Working through a minibinder interface, one step at a time

A glycine, the only amino acid without a side chain, leaves the backbone exposed in a loop at this binding site, among hydrophobic patches and several arginines. The target is a protein from Actinomycetes annotated as an amino acid transporter, and the sequence may cover just one domain. The binder is a helical miniprotein of 70 residues.

Target sequence: MTVRPDAGRTTVTRMMSRDEVLSVLALLRAAGTDVVIAGGWGVDALLGEETREHRDLDLLHVREQEPAVVAALESAGYTETLDRRPVRFVLSHPSGPEIDLHPLEFAADGSAVQSSFDPAEPFRYPAACFVTGTIGTTTVRCVSAERRTVRYS

Starting binder: MKTRFEKKKEQFDAVFERIEKELRERGTSDERIEKLNEILWLEFQIFRTNNEKKDPTFEEVLDFMEDLIL

In silico complex, binder last:
Amino acid sequence: MTVRPDAGRTTVTRMMSRDEVLSVLALLRAAGTDVVIAGGWGVDALLGEETREHRDLDLLHVREQEPAVVAALESAGYTETLDRRPVRFVLSHPSGPEIDLHPLEFAADGSAVQSSFDPAEPFRYPAACFVTGTIGTTTVRCVSAERRTVRYS
Amino acid sequence: MKTRFEKKKEQFDAVFERIEKELRERGTSDERIEKLNEILWLEFQIFRTNNEKKDPTFEEVLDFMEDLIL
């Protein structure tokens, strides 16, 4: 009996799989942290289906919760590999998946601000863009453009 | 005299036209293409916020959108 190591892992270990996304979200929930999915997995969550393989998971997190977010991800084997603070930073798993983290400052009305590389142009997330979507059978928080046939009144 | 917003929208529209052509070739419905247009407009703005380069090229934006949904 001959077993070829890594034959089924080569394509999976370089990508952020659905199972790994759900595992990460469960870990962060258990740590008492709140995240919102953006990027490719966020698109899939809005559509309710996987459109393609994704290399990374883009998360928006509560700035005050960042130490707990990082500690939880480190407990799962992730380590920081890119630092572009205060805008974003990346934690990577040695098997290949990456998590791109974006600190947000939330206001009482549910809106948020993300620092940008131009300090005169922070990005503002209206509260309405934080919606729910679906990955597999799991309900998740994600970002969506507000569907606009009507401007704010 | 175009505003910064109008210039961004023009860039997005030009790149999305290329993406739309490929989506149609893959059989993506008009309804799905319209939904992706709305979704990608927000994701494009987030991409620009997260990018150290202030004015990405057509090819850089195309690569971003392809990475996201193709």

All structures and outcomes here are computer predictions, and none has been tested by experiment. Each step makes replacements in the parent, the best binder so far, and is compared with it.

The first step combines E43→L, N50→Q and L68→H. On the binder's second helix, E43 hydrogen-bonds to the backbone of target G39, while N50 bonds to target R88, H102 and Q114. Binder L68, on the third helix, rests against that same glycine. What happens to binding? It probably deteriorates sharply. No reliable bound arrangement emerges, so the new contacts are unknown, and the three replacements share the blame.

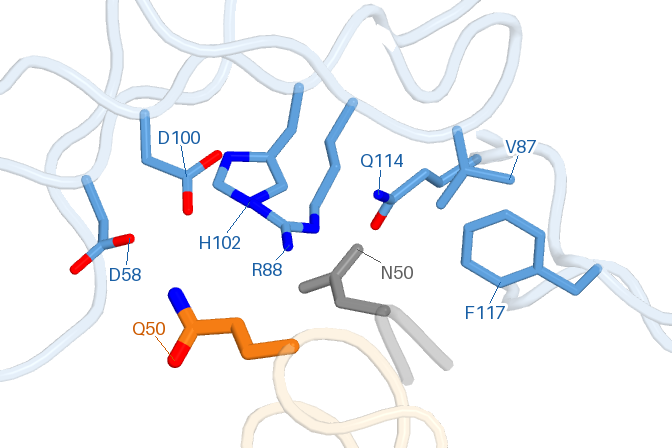
N50→Q, overlaid on the parent's pose near target R88, H102 and Q114, with the old side chain gray, the new one orange and target residues blue. These views use one predicted model apiece and draw its polar contacts as dashes; the description keeps to bonds found in a majority of the models.

Next come E38→D, T49→Y and N50→M, all on the second helix. Binder E38 grazes target A145 and R147, T49 lies against target Q114, S116 and F123, and N50 makes its hydrogen bonds. Does this trio do anything to binding? Yes, it is predicted to weaken it greatly. D38 still brushes target A145, Y49 extends to target E121 and P122, and M50 meets target V87, Q114 and F123 with no hydrogen bonds. Trading polar bonds for bulk is a plausible cause, though no single replacement is isolated.

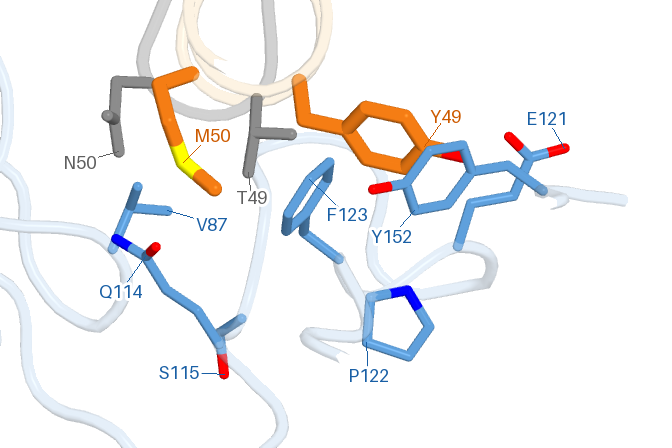
T49→Y and N50→M with target V87, Q114, E121, P122 and F123.

Binder R4, on the first helix, makes only glancing contact with target E121. Should we expect R4→K to boost binding? No, expect little change. The lysine forms a salt bridge with E121, but such pairs often yield little at the edge of an interface, where water competes for both charges. The starting design remains the parent.

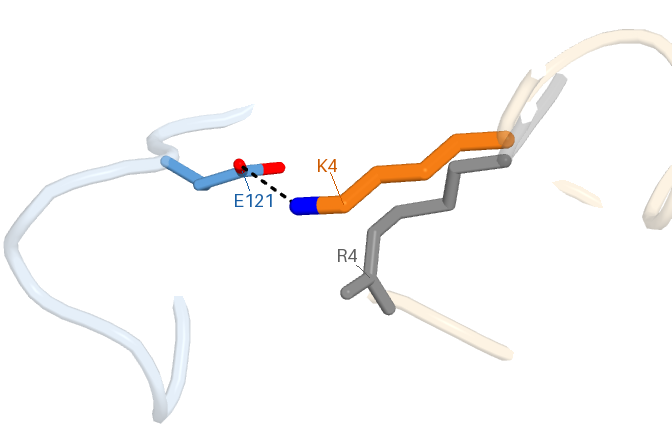
R4→K beside target E121.

Now R4→K is joined by N50→H and E52→Y. Binder R4 skims target E121, N50 bonds to target R88, H102 and Q114, and E52, in the loop after the second helix, pairs with target R84 and leans on F117. Does this set sacrifice binding strength? Yes, a great deal, by prediction. K4 again pairs with E121. H50 keeps a hydrogen bond only to H102, and Y52 keeps F117 but loses the salt bridge. Since R4→K alone is neutral, suspicion falls on the polar contacts lost at 50, 52 or both.

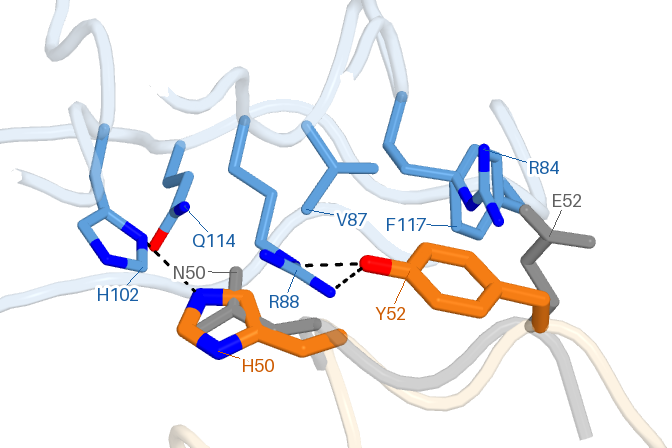
N50→H and E52→Y with target R84, R88, H102, Q114 and F117.

Another step brings L36→Y, E43→M and L70→Q. On the second helix, binder L36 lightly touches target V43 and L47, and E43 bonds to target G39. The binder's last residue, L70, makes a backbone hydrogen bond with target R52. What is the net effect? A large predicted loss, with no trustworthy placement of the binder. As in the first step, a hydrophobic residue displaces E43, which is suggestive but does not clear the other replacements.

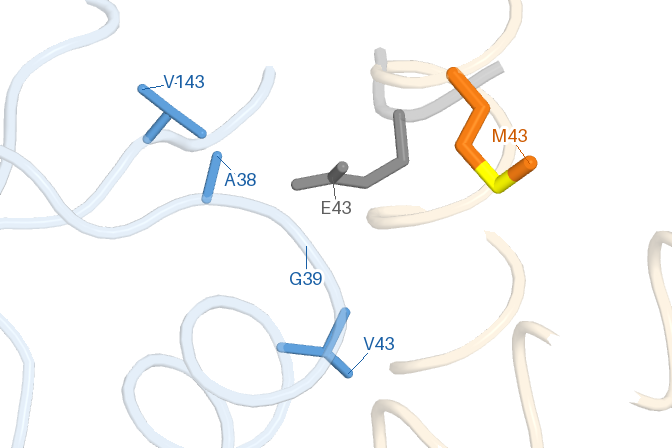
E43→M, overlaid on the parent's pose near target A38, G39, V43 and V143.

Binder L68 sits against target G39. What happens when the binder carries L68→F alone? Binding probably falls steeply. The phenylalanine touches target G39, G40 and V43, and gains a backbone hydrogen bond with target T51, so lost contact is not the explanation. A rigid ring may fit poorly this close to the target's backbone.

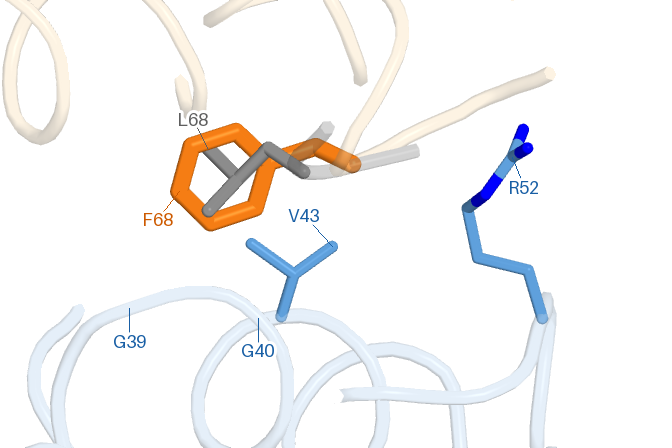
L68→F with target G39, G40, V43 and R52.

Binder L42, on the second helix, nestles among target F123, V143, S144 and A145. Does L42→A make any difference? Yes, it is predicted to weaken binding. Alanine reaches only A145, and its methyl group presumably leaves much of this largely hydrophobic pocket empty.

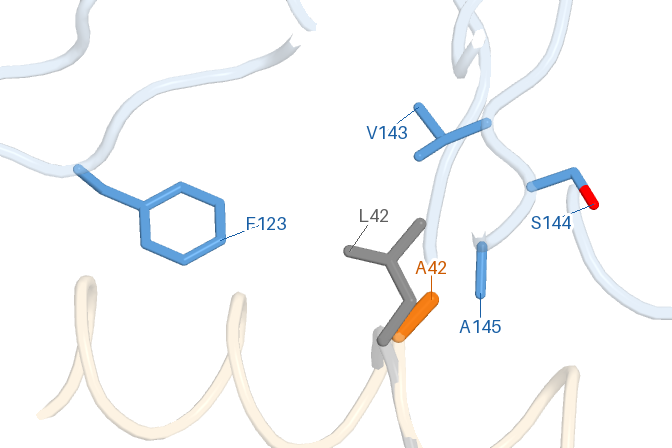
L42→A with target F123, V143, S144 and A145.

The parent still has L42 in that pocket. Should we expect a boost from L42→W? No, expect a steep decline. Tryptophan keeps leucine's partners and adds target P126 and C129, while binder N50 now also presses on target H102. The pocket probably has a size limit, and the double ring may touch more only by straining the fit.

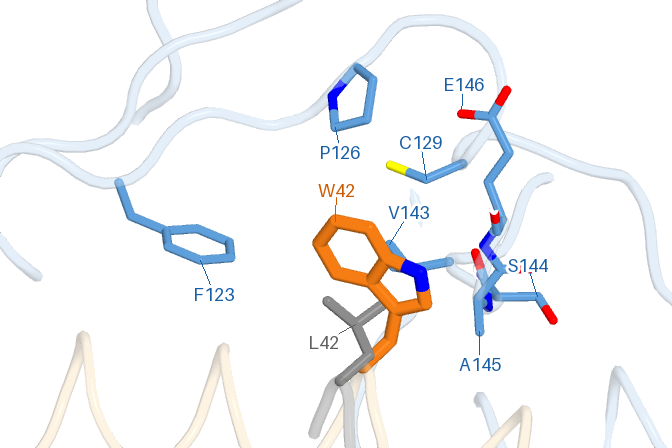
L42→W with target F123, P126, C129, V143 and A145.

Binder E38, on the second helix, lies just within reach of target A145 and R147. Does E38→P sacrifice binding strength? No, predicted strength improves, and this variant becomes the parent. Proline scarcely touches A145, so the contacts do not explain the gain. Its ring restricts the backbone and might favor a local shape that suits the target, but that is conjecture.

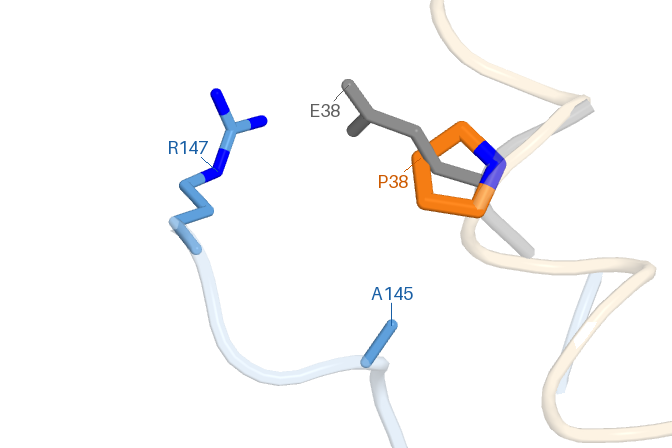
E38→P near target A145 and R147.

The new parent receives L36→I, E66→A and I69→E. Binder L36 now rests on target L47. On the third helix, E66 makes a backbone hydrogen bond with target R52, and I69 brushes target V43, T51 and R52. What is the net effect? A heavy predicted loss, and no dependable pose to inspect. Putting a charge near the hydrophobic V43 could be costly, but the three replacements cannot be separated.

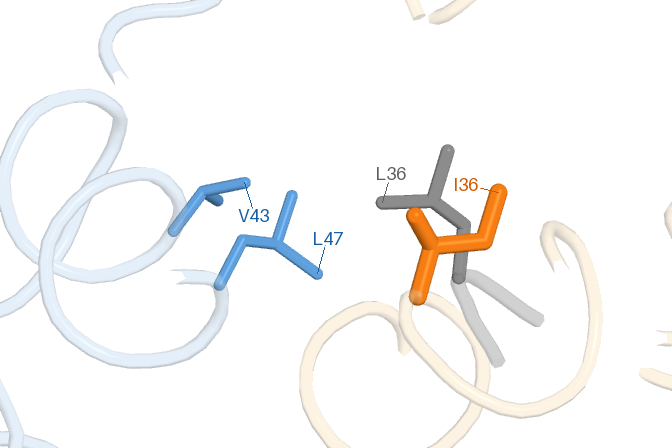
L36→I near target V43 and L47.

Binder K8, on the first helix, has no lasting contact with the target. What happens with K8→R? Binding probably stays level, and the parent is kept. Arginine forms a salt bridge with target E121, which again seems to be a partner of little value.

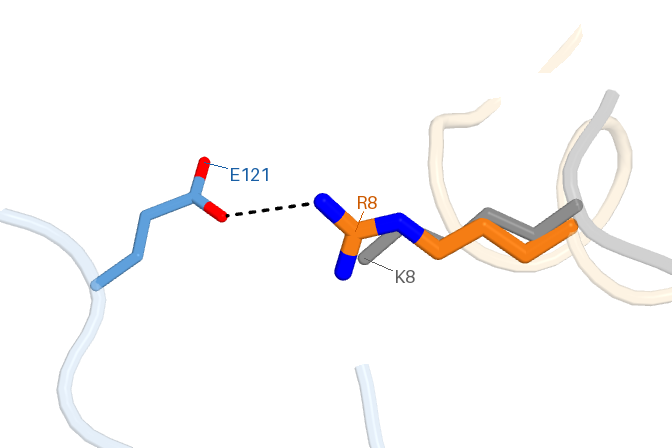
K8→R beside target E121.

Consider R4→T, K35→F and L42→F together. In this parent, binder R4 pairs with target E121, K35 on the second helix lies against target L47, and L42 occupies its pocket. Do they do anything to binding? Not really, the prediction is neutral, so they are not adopted. T4 lets go of the target, F35 stays on L47, and F42 contacts target F123, Y125, C129 and A145. Binder I46 gains contact with F123, while E43 no longer lies snugly against target G39. The pocket appears to accept a single ring, although gains and losses could be cancelling.

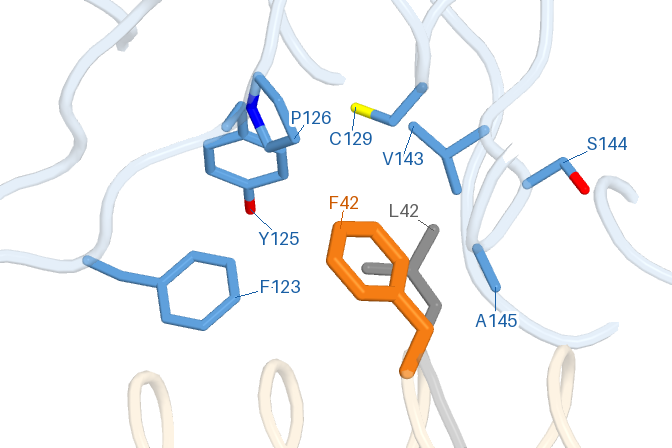
L42→F with target F123, Y125, C129, V143 and A145.

Binder L68 now covers target G39, G40 and V43. Should we expect L68→Q to boost binding? No, expect a large drop. Glutamine hydrogen-bonds to the backbone of G40 but gives up leucine's packing, and added contact between binder R4 and target E121 does not compensate. Taken with the phenylalanine result, this suggests that the spot needs both leucine's nonpolar character and its shape.

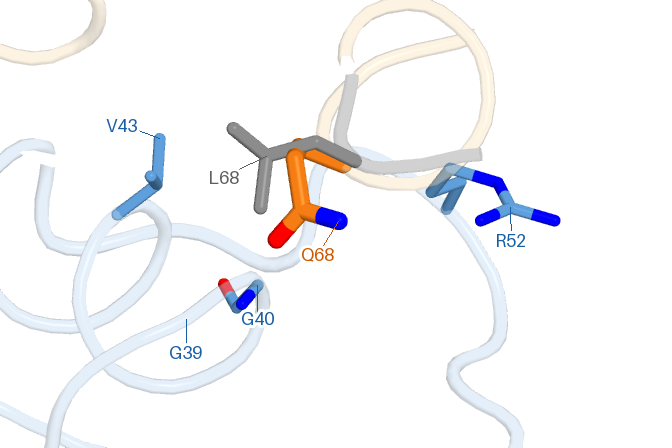
L68→Q with target G39, G40, V43 and R52.

Binder E43 lies against target G39 and hydrogen-bonds to its backbone. Does E43→T sacrifice binding strength? Yes, the predicted loss is severe, and no credible complex is found. This time position 43 alone is responsible. Threonine is polar but probably too short to make glutamate's bond, which the earlier leucine and methionine side chains could not supply either.

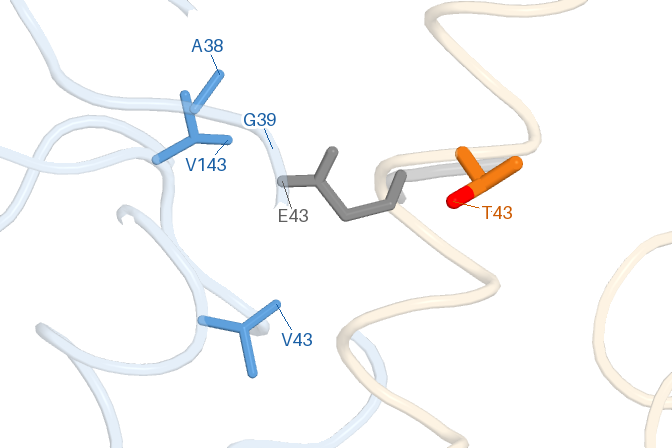
E43→T with target A38, G39, V43 and V143.

Now take R4→K, I46→R and N51→S. Binder R4 pairs with target E121, I46 on the second helix touches target Y125, and N51 in the following loop grazes target F117. What is the net effect? A predicted gain, and the new parent carries all three. K4 and S51 keep much the same contacts, whereas R46 lies against target A38 and Y125 and hydrogen-bonds to H102 and Y125. Binder N50 gives up its own bond to H102, while binder K35 and P38 gain bonds to the backbone of target L46 and A145, respectively. Arginine, with a long stem for packing and a polar tip, is the likeliest contributor, but it is not tested alone.

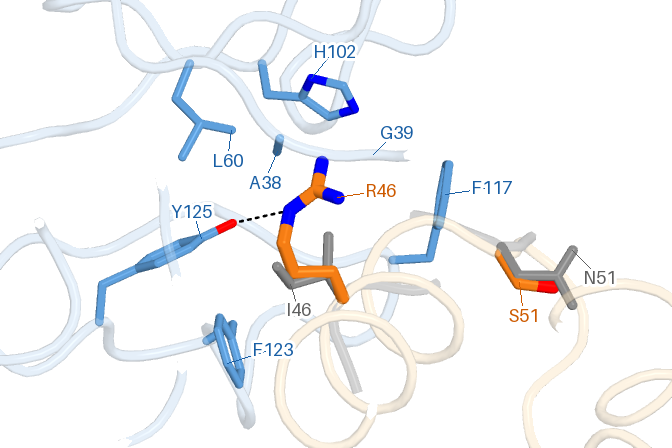
I46→R and N51→S with target A38, H102, F117 and Y125.

This parent then receives R32→K, F44→Y and K54→P. On the second helix, binder R32 rests on target L47 and pairs with target E49. Neither F44 on that helix nor K54 in the next loop keeps contact with the target. What happens to binding? It probably stays level, and the parent stands. K32 reproduces both of arginine's interactions and the other two remain clear of the target, so the interface changes little.

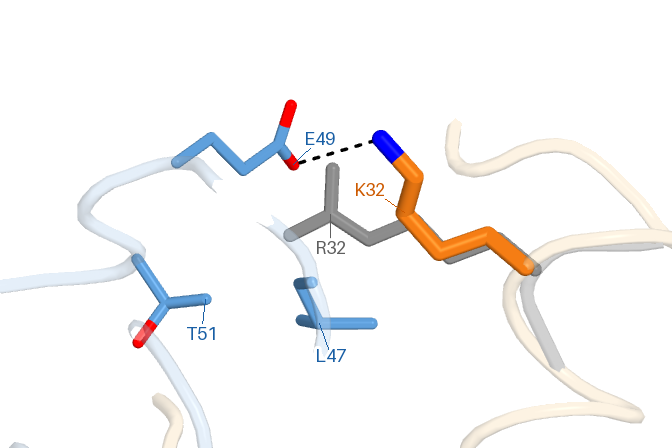
R32→K with target L47, E49 and T51.

Binder E43 still touches target G39 and bonds to its backbone. Does reversing the charge with E43→R do anything? Yes, it is predicted to weaken binding, though less than threonine does in its own step. Arginine leaves G39, lies against target V43 and V143, and bonds to the backbone of target V143 and S144. Nearby, binder P38 shifts its backbone bond from target A145 to E146, and I39 gains contact with A145. Binder K35 loses its bond to target L46, and L36 leaves target L47. These alternative contacts may preserve a bound pose without fully replacing the glycine bond.

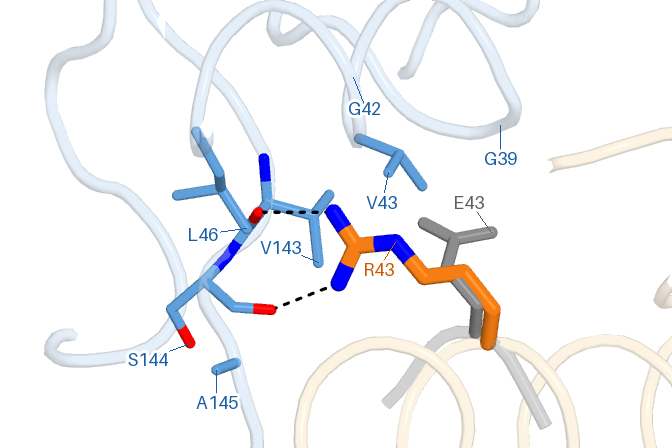
E43→R with target G39, V43, V143 and S144.

The best design overall carries R4→K, E38→P, I46→R and N51→S. It is predicted to bind better than the start, with a confidently modelled interface.

Final binder: MKTKFEKKKEQFDAVFERIEKELRERGTSDERIEKLNPILWLEFQRFRTNSEKKDPTFEEVLDFMEDLIL

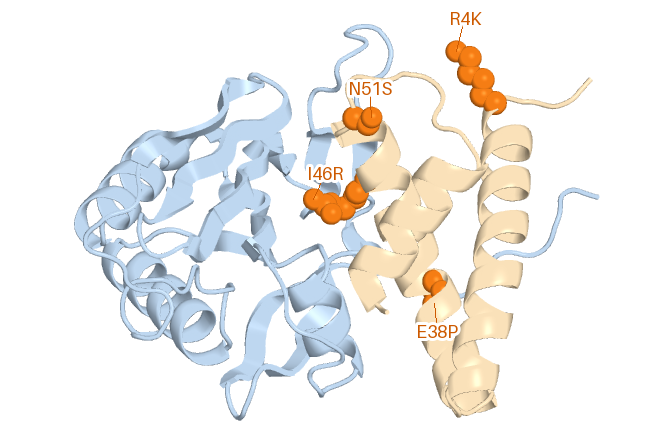
The final complex, with the target pale blue, the binder pale orange and the side chains that differ from the start as orange spheres.

The predictions favor a binder that holds the region around target G39 with two side chains: glutamate at 43 to bond to the backbone, and leucine at 68 to cover G39, G40 and V43. Every variant altering either fares worse. Binder position 42 needs a medium to large hydrophobic residue for the pocket by target F123 and A145. Leucine fits and phenylalanine appears tolerated, while alanine seems too small and tryptophan too large.

On the polar side, the predictions favor keeping binder N50 for target R88 and Q114, and binder E52 for target R84, although both are changed only in combinations. Proline at 38 helps for unclear reasons, and arginine at 46, reaching target H102 and Y125, probably helps too. Binder positions 4, 8 and 32 look forgiving. Avoid trading the central hydrogen bonds for bulk, and do not expect much from extra salt bridges to target E121.